# Reading mutations in a minibinder against an LRAT domain-containing protein

The target, an LRAT domain-containing protein from Bdelloidea: MDYLPFFLKHFDLNLQPSNSEYIDTDLARSYLYPGAHIATSNPYEHFHHGIVVDVDTPEISIIHLWGPTKETGRIQTTTLPIFLAGDKNLLGKKTRRLYLVNYEDDTLEKQQATVDVAKEMLEKADDIKYDLAKLNCESFACFCRNGQWKSEQIDMLKKILLDNVSEIYGKIKDADESNKRHIVSLLRTIPVDALNSKDRELYDELCRSFM

The starting minibinder, 68 residues long: MIKFDFDEFMKLDEEEFKEKALEFVMNSKNKDSKAGKILISMLTSDEEYTKDELELIAAFLALINLLN

Predicted structure:
Amino acid sequence: MDYLPFFLKHFDLNLQPSNSEYIDTDLARSYLYPGAHIATSNPYEHFHHGIVVDVDTPEISIIHLWGPTKETGRIQTTTLPIFLAGDKNLLGKKTRRLYLVNYEDDTLEKQQATVDVAKEMLEKADDIKYDLAKLNCESFACFCRNGQWKSEQIDMLKKILLDNVSEIYGKIKDADESNKRHIVSLLRTIPVDALNSKDRELYDELCRSFM
Amino acid sequence: MIKFDFDEFMKLDEEEFKEKALEFVMNSKNKDSKAGKILISMLTSDEEYTKDELELIAAFLALINLLN
């Protein structure tokens, strides 16, 4: 963490989640609601994510996926001051900025469903430990909001790759050999049952041509 | 523009990887594409990634480089 690219220090927008807004922490009760997806960081730092589940408690209750390593991550409750503190020395003296992630066409029903999913995952955390090793704080929060996991984000990237097979086929002969090998290696690991017959033929030829 | 090199990216530790990868995507013409937006989200998250996940991200960076 000793270095940030120069342009990131000058362009704060690239470090905060898309569709999010900065919230004055002193006004948090005015902005937060059960089911809110929140994030926290300082400018130019990595963001941590959570789901607000109760705003009527003295310190506002949050469910998040958190742990010292990815393998030790655990779905657990916390409070807003601890969530914002940003390190294990949680005396409230090092608070990070609070951000609210906005969702298009949000409703009270969707917000309540988010709370229900977060609480269900908290209750079932031991039963889903294997799947948690593939998650992070952001993908947990996104799943609570709309049912998409981080692994689904990787799968969406793979689908975008498959949707562009013809363009890849036309350009790949001009790529550097190292990059070429790794693009082809990625293709070989992707299930192709969604491809139409023409694109499947190009996919098969691409994989065969660069074995 | 600096050419993307998968093998050089995989030598970086995760923090350096994220910083350099984010710089690469942000300077590409694909930063506003679906793939670019997903990659930016992953690279700016608080998440720690396994080596296999970093390899997948690097492979998609190579793809963005190809499609530029």
């Amino acid at each position: 963490m000793d270095y940030l690219p120069f342009f990131l220090k000058h362009f704060d927008l690239n470090l905060q989640p898309s569709n999010s807004e900065y919230i004055d922490t002193d006004l948090a009760r005015s902005y937060l609601y059960p089911g809110a997806h929140i994030a926290t960081s300082n400018p130019y730092e990595h963001f941590h994510h959570g789901i607000v589940v109760d705003v009527d408690t003295p310190e506002i209750s949050i469910i998040h996926l958190w742990g010292p390593t990815k393998e030790t991550g655990r779905i657990q409750t916390t409070t807003l001051p601890i969530f914002l503190a940003g390190d294990k020395n949680l005396l409230g003296k090092k608070t990070r900025r609070l951000y609210l992630v906005n969702y298009e066409d949000d409703t009270l029903e969707k917000q309540q469903a988010t709370v229900d999913v977060a609480k269900e995952m908290l209750e079932k955390a031991d039963d889903i430990k294997y799947d948690l090793a593939k998650l992070n704080c952001e993908s947990f929060a996104c799943f609570c909001r709309n049912g998409q996991w981080k692994s689904e984000q990787i799968d969406m990237l793979k689908k975008i790759l498959l949707d562009n097979v013809s363009e890849i086929y036309g350009k790949i002969k001009d790529a550097d050999e190292s990059n070429k090998r790794h693009i082809v290696s990625l293709l070989r690991t992707i299930p192709v049952d969604a491809l139409n017959s023409k694109d499947r033929e190009l996919y098969d030829e691409l994989c065969r041509s660069f074995m | 523009m600096i050419k993307f090199d998968f093998d050089e990216f995989m030598k970086l530790d995760e923090e350096e990887f994220k910083e350099k990868a984010l710089e690469f995507v942000m300077n590409s013409k694909n930063k506003d594409s679906k793939a670019g937006k997903i990659l930016i989200s992953m690279l700016t998250s608080d998440e720690e990634y396994t080596k296999d996940e970093l390899e997948l991200i690097a492979a998609f960076l190579a793809l963005i480089n190809l499609l530029n």

The site is largely helical, with a hydrophobic surface that includes target Leu157, Ile160, Leu161, Ile168, Ile183 and Leu186. The starting binder covers it with helices 3 and 4, while residues near its N-terminus hydrogen-bond to target Asn179 and His182.

All structures and effects on binding described here are computed, not measured. Each step mutates the current lead, the best design so far, and is compared with it.

## Step 1: Isoleucine 38 to valine

What does trimming one carbon from this helix 3 side chain do?

Prediction: The variant ranks about level with the start, which remains the current lead. Ile38 rests against target Gln153, Met156 and Leu157. In a shifted pose, valine loses Met156 but keeps the others, which appears to be enough.

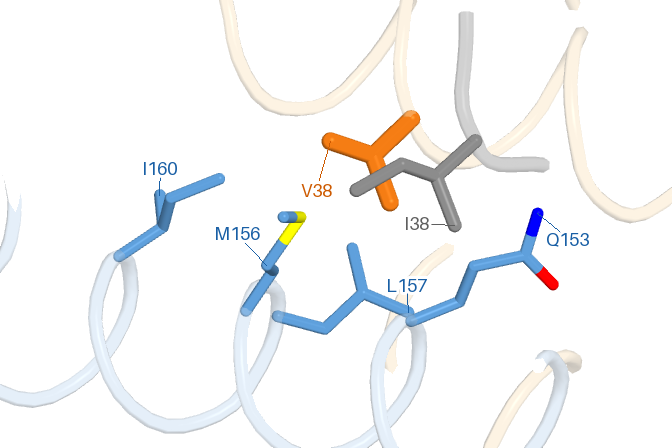
Isoleucine 38 (gray) to valine (orange), with target Gln153, Met156, Leu157 and Ile160 in blue. Only one of the repeated predictions is pictured each time, with dashes for its possible hydrogen bonds; the description keeps to bonds found in a majority of the models.

## Step 2: Glutamate 19 to lysine

Does reversing a charge on helix 2 matter?

Prediction: Binding is predicted to stay much the same, and the mutation is not kept. The pose shifts, but neither residue makes lasting contact with the target, which may explain the indifference.

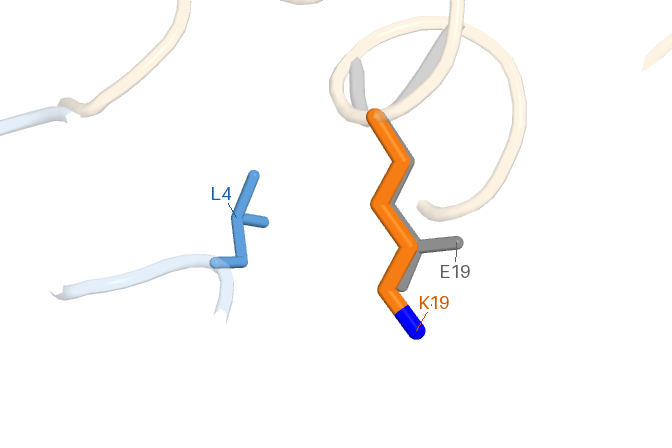
Glutamate 19 to lysine near target Leu4, with the old binder overlaid on the new pose.

## Step 3: Aspartate 5 to asparagine, threonine 44 to alanine

What if the N-terminal loop loses a charge and helix 3 a hydroxyl?

Prediction: The pair ranks better and becomes the current lead. Asp5 has no stable partner, whereas Asn5 hydrogen-bonds to target Asp176; an amide can donate to a carboxylate that another acid would repel. The pose shifts, and binder Asp7 gains a backbone hydrogen bond with target Ser178 and a salt bridge to Arg181. Position 44 has no steady partner before or after, but neither mutation is tested alone, so the credit stays with the pair.

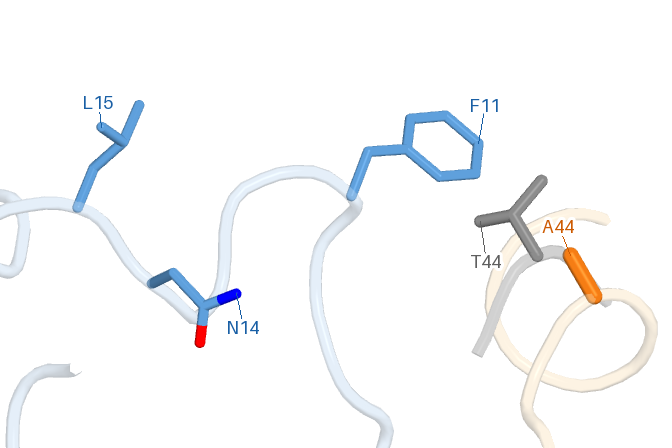
Threonine 44 to alanine, with target Phe11, Asn14 and Leu15.

## Step 4: Alanine 35 to serine, glutamate 48 to leucine

How does a more polar helix 3 combine with a more hydrophobic loop?

Prediction: This design scores below the current lead and is dropped. Ser35 touches target Ile160 as alanine does, and Leu48 reaches target Lys70, where glutamate has no regular contact. In the altered pose, binder Leu63 leaves target Leu161 and binder Leu67 leaves target Asn164. A hydroxyl beside isoleucine may be costly, though either mutation could be responsible.

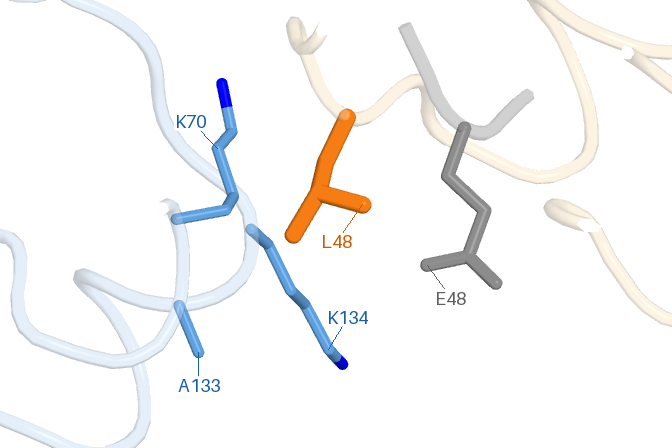
Glutamate 48 to leucine, with target Lys70, Ala133 and Lys134.

## Step 5: Asparagine 65 to glycine

What follows from removing this side chain from helix 4?

Prediction: The ranking hardly moves, so Asn65 stays. Asparagine only grazes target Asn179, and glycine holds no contact, suggesting there is little to lose. Elsewhere, helix 2 meets target Tyr3 and Phe7, while binder Asp7 loses its salt bridge.

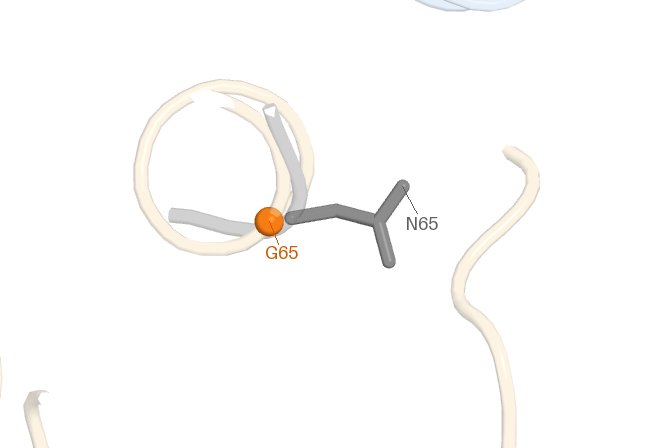
Asparagine 65 to glycine, with the old binder overlaid on the new pose and no target residue close enough to draw.

## Step 6: Phenylalanine 6 to glutamine, isoleucine 38 to glycine

How does the binder fare with an amide in helix 1 and glycine in helix 3?

Prediction: It ranks far worse, and both mutations are discarded. In the current lead, Phe6 lies against target His182, and Ile38 covers target Gln153, Met156 and Leu157. The variant cannot be placed reliably, so its contacts are unknown. Lost hydrophobic surface and glycine's tendency to loosen helices are both plausible causes.

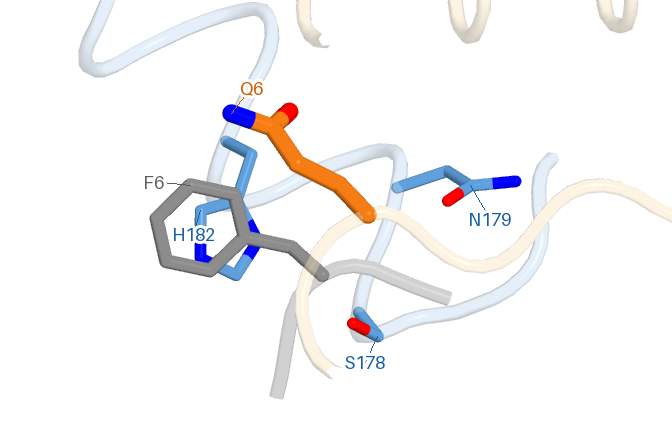
Phenylalanine 6 to glutamine, with target Ser178, Asn179 and His182.

## Step 7: Aspartate 7 to histidine

What happens when an imidazole ring replaces this helix 1 acid?

Prediction: The mutation is predicted to weaken binding, so Asp7 remains. Aspartate hydrogen-bonds to target Ser178 and pairs with Arg181; histidine merely brushes target His182. The pose moves, and binder Asn5 loses its bond to target Asp176. Since step 5 loses the salt bridge without evident cost, the wider polar network probably matters more than that link alone.

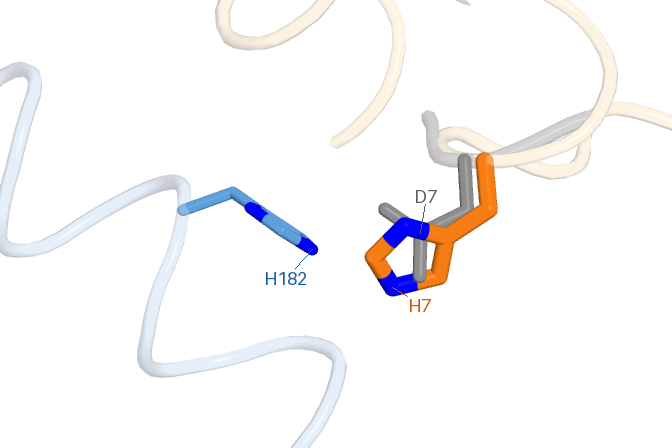
Aspartate 7 to histidine near target His182, with the old binder overlaid on the new pose.

## Step 8: Isoleucine 2 to glutamate, glutamate 53 to aspartate

What comes of adding an acid near the N-terminus and shortening one in helix 4?

Prediction: The pair scores about even with the current lead and is not adopted. Position 2 has no lasting contact either way. Unlike Glu53, Asp53 forms a salt bridge with target Lys70 and touches Leu132 in a shifted pose. New contacts do not guarantee a better rank.

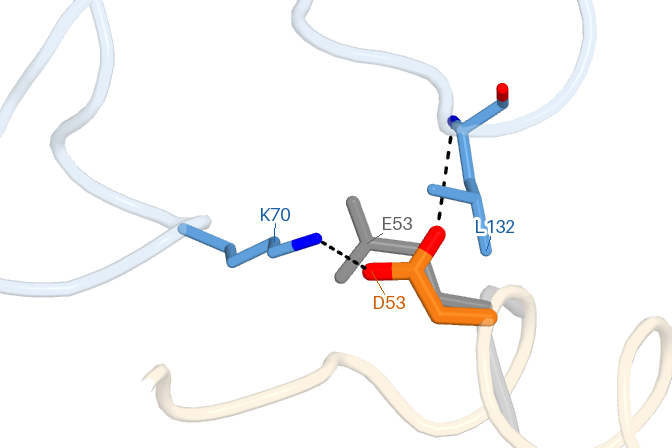
Glutamate 53 to aspartate near target Lys70 and Leu132, with the old binder overlaid on the new pose.

## Step 9: Lysine 34 to aspartate

Does a charge reversal on helix 3 make a difference?

Prediction: The variant ranks far better and takes over as the current lead. Lys34 only skims target Met156, while Asp34 settles against it. As the pose adjusts, binder Met42 gains target Leu157 and binder Leu67 gains target Ile160. Aspartate forms no salt bridge, so the benefit may come indirectly, from better seating on the hydrophobic surface.

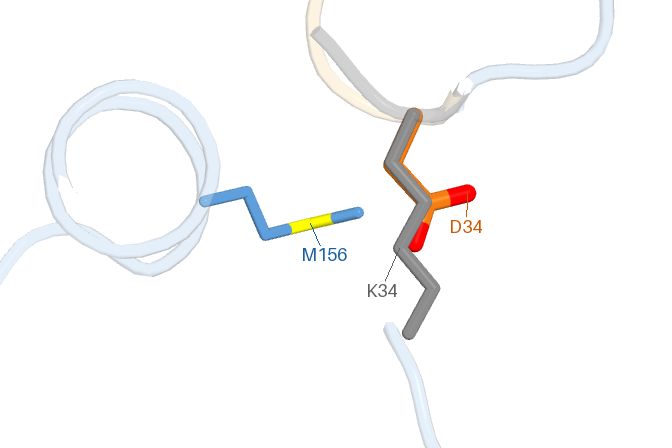
Lysine 34 to aspartate beside target Met156, with the old binder overlaid on the new pose.

## Step 10: Leucine 63 to tyrosine

How is a larger, aromatic residue received in helix 4?

Prediction: Modelled binding is essentially unchanged, and Leu63 is retained. Both residues meet target Leu161 and Ile168, but tyrosine loses Ile183. The binder shifts, giving up some hydrophobic contacts while its Ser41 gains a hydrogen bond to target Gln153. These changes may offset each other.

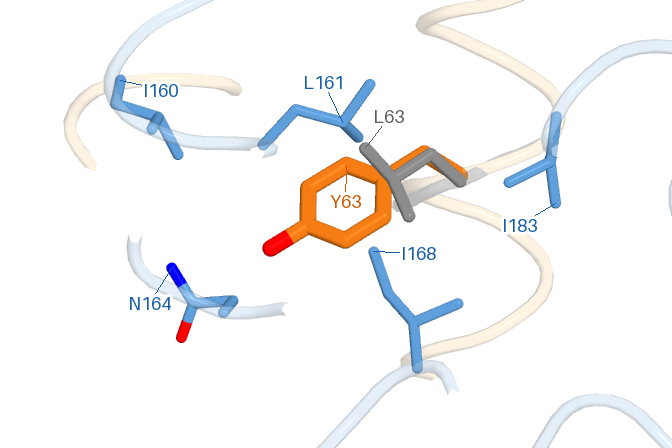
Leucine 63 to tyrosine, with target Leu161, Ile168 and Ile183.

## Step 11: Glutamate 53 to aspartate

What does the shorter helix 4 acid do on its own?

Prediction: It scores above the current lead and is carried forward. Glu53 now lies against target Lys70, whereas Asp53 meets target Leu132, perhaps fitting that loop more snugly. Step 8 includes Glu2 and lacks Asp34 in the binder, and either difference could explain its flat result.

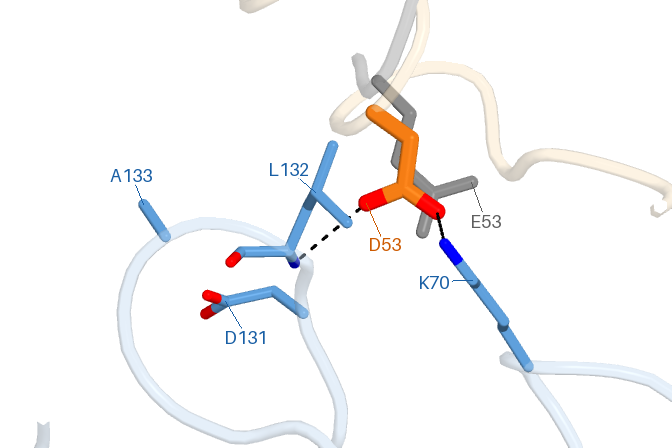
Glutamate 53 to aspartate, with target Lys70, Asp131, Leu132 and Ala133.

## Step 12: Leucine 67 to alanine

Does side-chain size matter near the end of helix 4?

Prediction: The mutation is predicted to weaken binding greatly and is rejected. Leu67 spans target Ile160, Asn164 and Glu167. Ala67 instead meets target Leu4 in a changed pose, and binder Asp34 and Ala35 lose target Met156 and Ile160, respectively. Leucine's reach seems to help hold both helices in place.

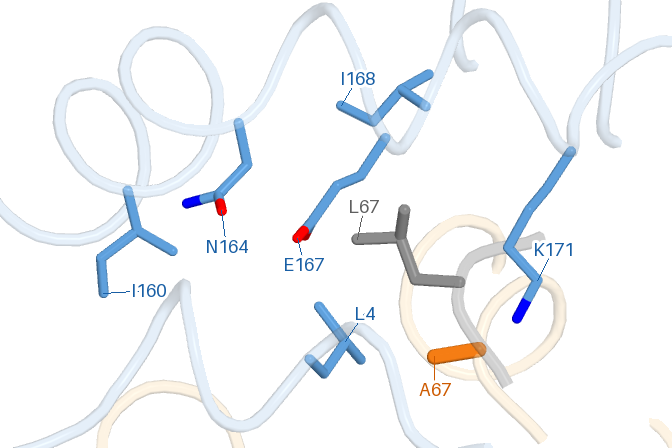
Leucine 67 to alanine, with target Leu4, Ile160, Asn164 and Glu167.

## Step 13: Isoleucine 38 to valine, leucine 56 to valine

What if helices 3 and 4 each take a smaller hydrophobic residue?

Prediction: The design ranks alongside the current lead without replacing it. This time Val38 keeps all of isoleucine's partners. Leu56 leans on target Leu132, while Val56 scarcely reaches Ala133, and binder Ala35 picks up target Leu157. Modest trimming appears tolerable here.

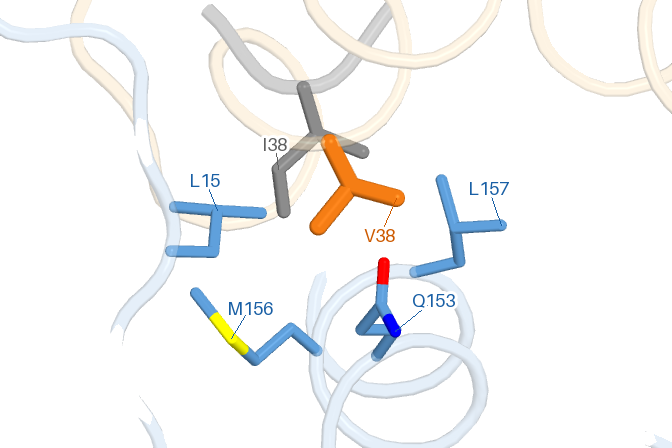
Isoleucine 38 to valine, with target Leu15, Gln153, Met156 and Leu157.

## Step 14: Glutamate 47 to proline, leucine 67 to alanine

How does a loop proline combine with the alanine in helix 4?

Prediction: The pair scores far below the current lead and is set aside. Proline loses glutamate's faint contacts with target His46 and Lys70. Ala67 gives up leucine's partners and just grazes target Lys171 as the pose shifts. Step 12 suggests that alanine alone could account for the drop.

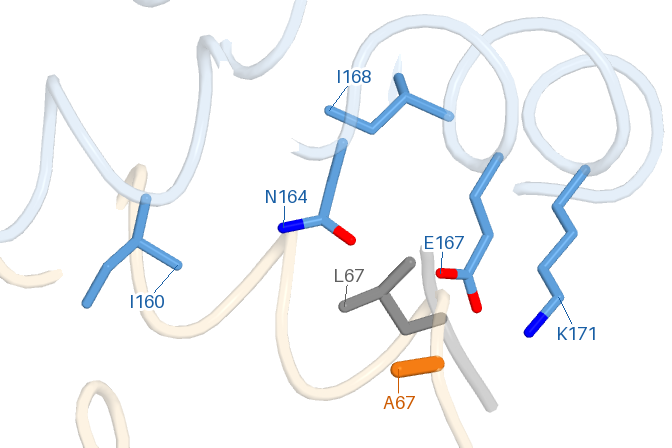
Leucine 67 to alanine, with target Ile160, Asn164, Glu167 and Lys171.

## Step 15: Phenylalanine 6 to threonine

What is the effect of trading this helix 1 ring for a small polar group?

Prediction: Threonine ranks worse, so Phe6 stays. Thr6 keeps the contact with target His182 and the backbone hydrogen bond to Asn179, adding another bond to Asn179 and a contact with Ser178. However, binder Asp7 loses a hydrogen bond to target Ser178. The additions apparently cannot replace that bond and a broad ring against histidine.

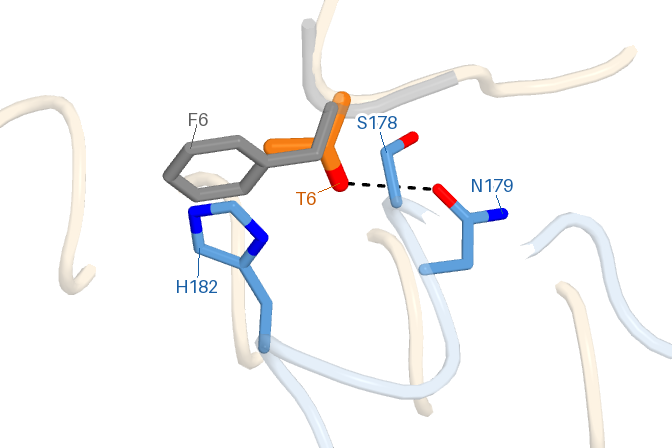
Phenylalanine 6 to threonine, with target Ser178, Asn179 and His182.

## Step 16: Phenylalanine 60 to histidine

How does one aromatic ring compare with another in the middle of helix 4?

Prediction: Histidine is predicted to weaken binding and is not kept. Phe60 nestles among target Leu157, Ile160, Leu161 and Leu186. His60 retains only Leu157 and Leu186, and binder Ile38 loses target Leu157. Despite new contacts elsewhere, a smaller, polar ring probably suits this oily patch less well.

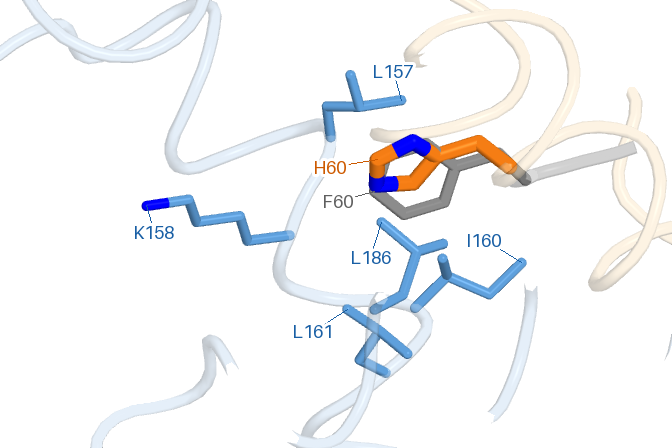
Phenylalanine 60 to histidine, with target Leu157, Ile160, Leu161 and Leu186.

## Step 17: Isoleucine 38 to leucine, leucine 66 to isoleucine

Does branching matter in helices 3 and 4 when size stays constant?

Prediction: The variant ranks worse, leaving the current lead in place. Leu38 keeps isoleucine's partners and adds target Leu15. Ile66 holds target Ile168, Ile172 and Ile183 but loses Lys171. Shape may matter, though these small contact changes do not clearly explain the result or single out either mutation.

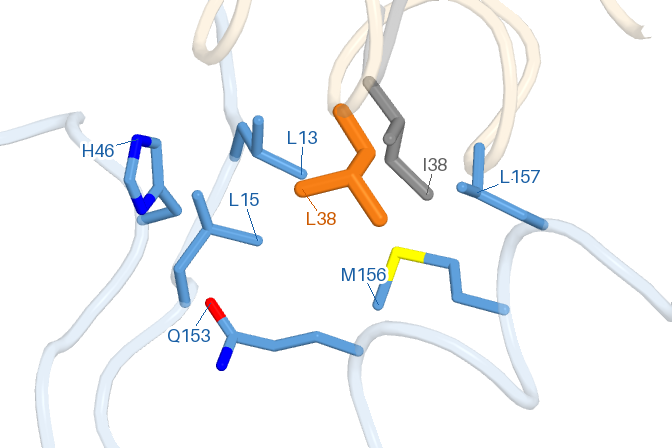
Isoleucine 38 to leucine, with target Leu15, Gln153, Met156 and Leu157.

## The final design

The best design overall comes from step 11: MIKFNFDEFMKLDEEEFKEKALEFVMNSKNKDSDAGKILISMLASDEEYTKDDLELIAAFLALINLLN

It carries aspartate 5 to asparagine, lysine 34 to aspartate, threonine 44 to alanine and glutamate 53 to aspartate. It ranks far better than the start, and its interface is predicted with confidence.

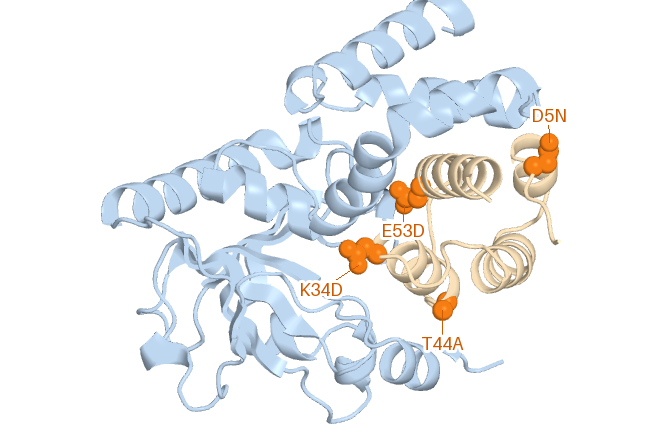
The final complex, with the target pale blue, the binder pale orange and side chains that differ from the start as orange spheres.

## What this target wants from a binder

The predictions favor a substantial hydrophobic face on helix 4, with binder Phe60, Leu63, Leu66 and Leu67 covering the surface around target Leu157, Ile160, Ile168 and Ile183. Position 60 prefers a nonpolar ring and position 67 leucine's reach, while 63 tolerates tyrosine. On helix 3, position 38 accepts isoleucine or valine.

Around this core, the predictions favor aspartate at binder positions 34 and 53, beside target Met156 and Leu132. Near the binder's N-terminus, they favor Phe6 against target His182, with Asn5 and Asp7 bonding to target Asp176, Ser178 and Arg181.

The single changes to avoid in the binder are alanine at 67 above all, histidine at 7 or 60, and threonine at 6. Gln6 with Gly38 ranks far worse, and Ser35 with Leu48 and Leu38 with Ile66 rank worse, though these are judged only as pairs.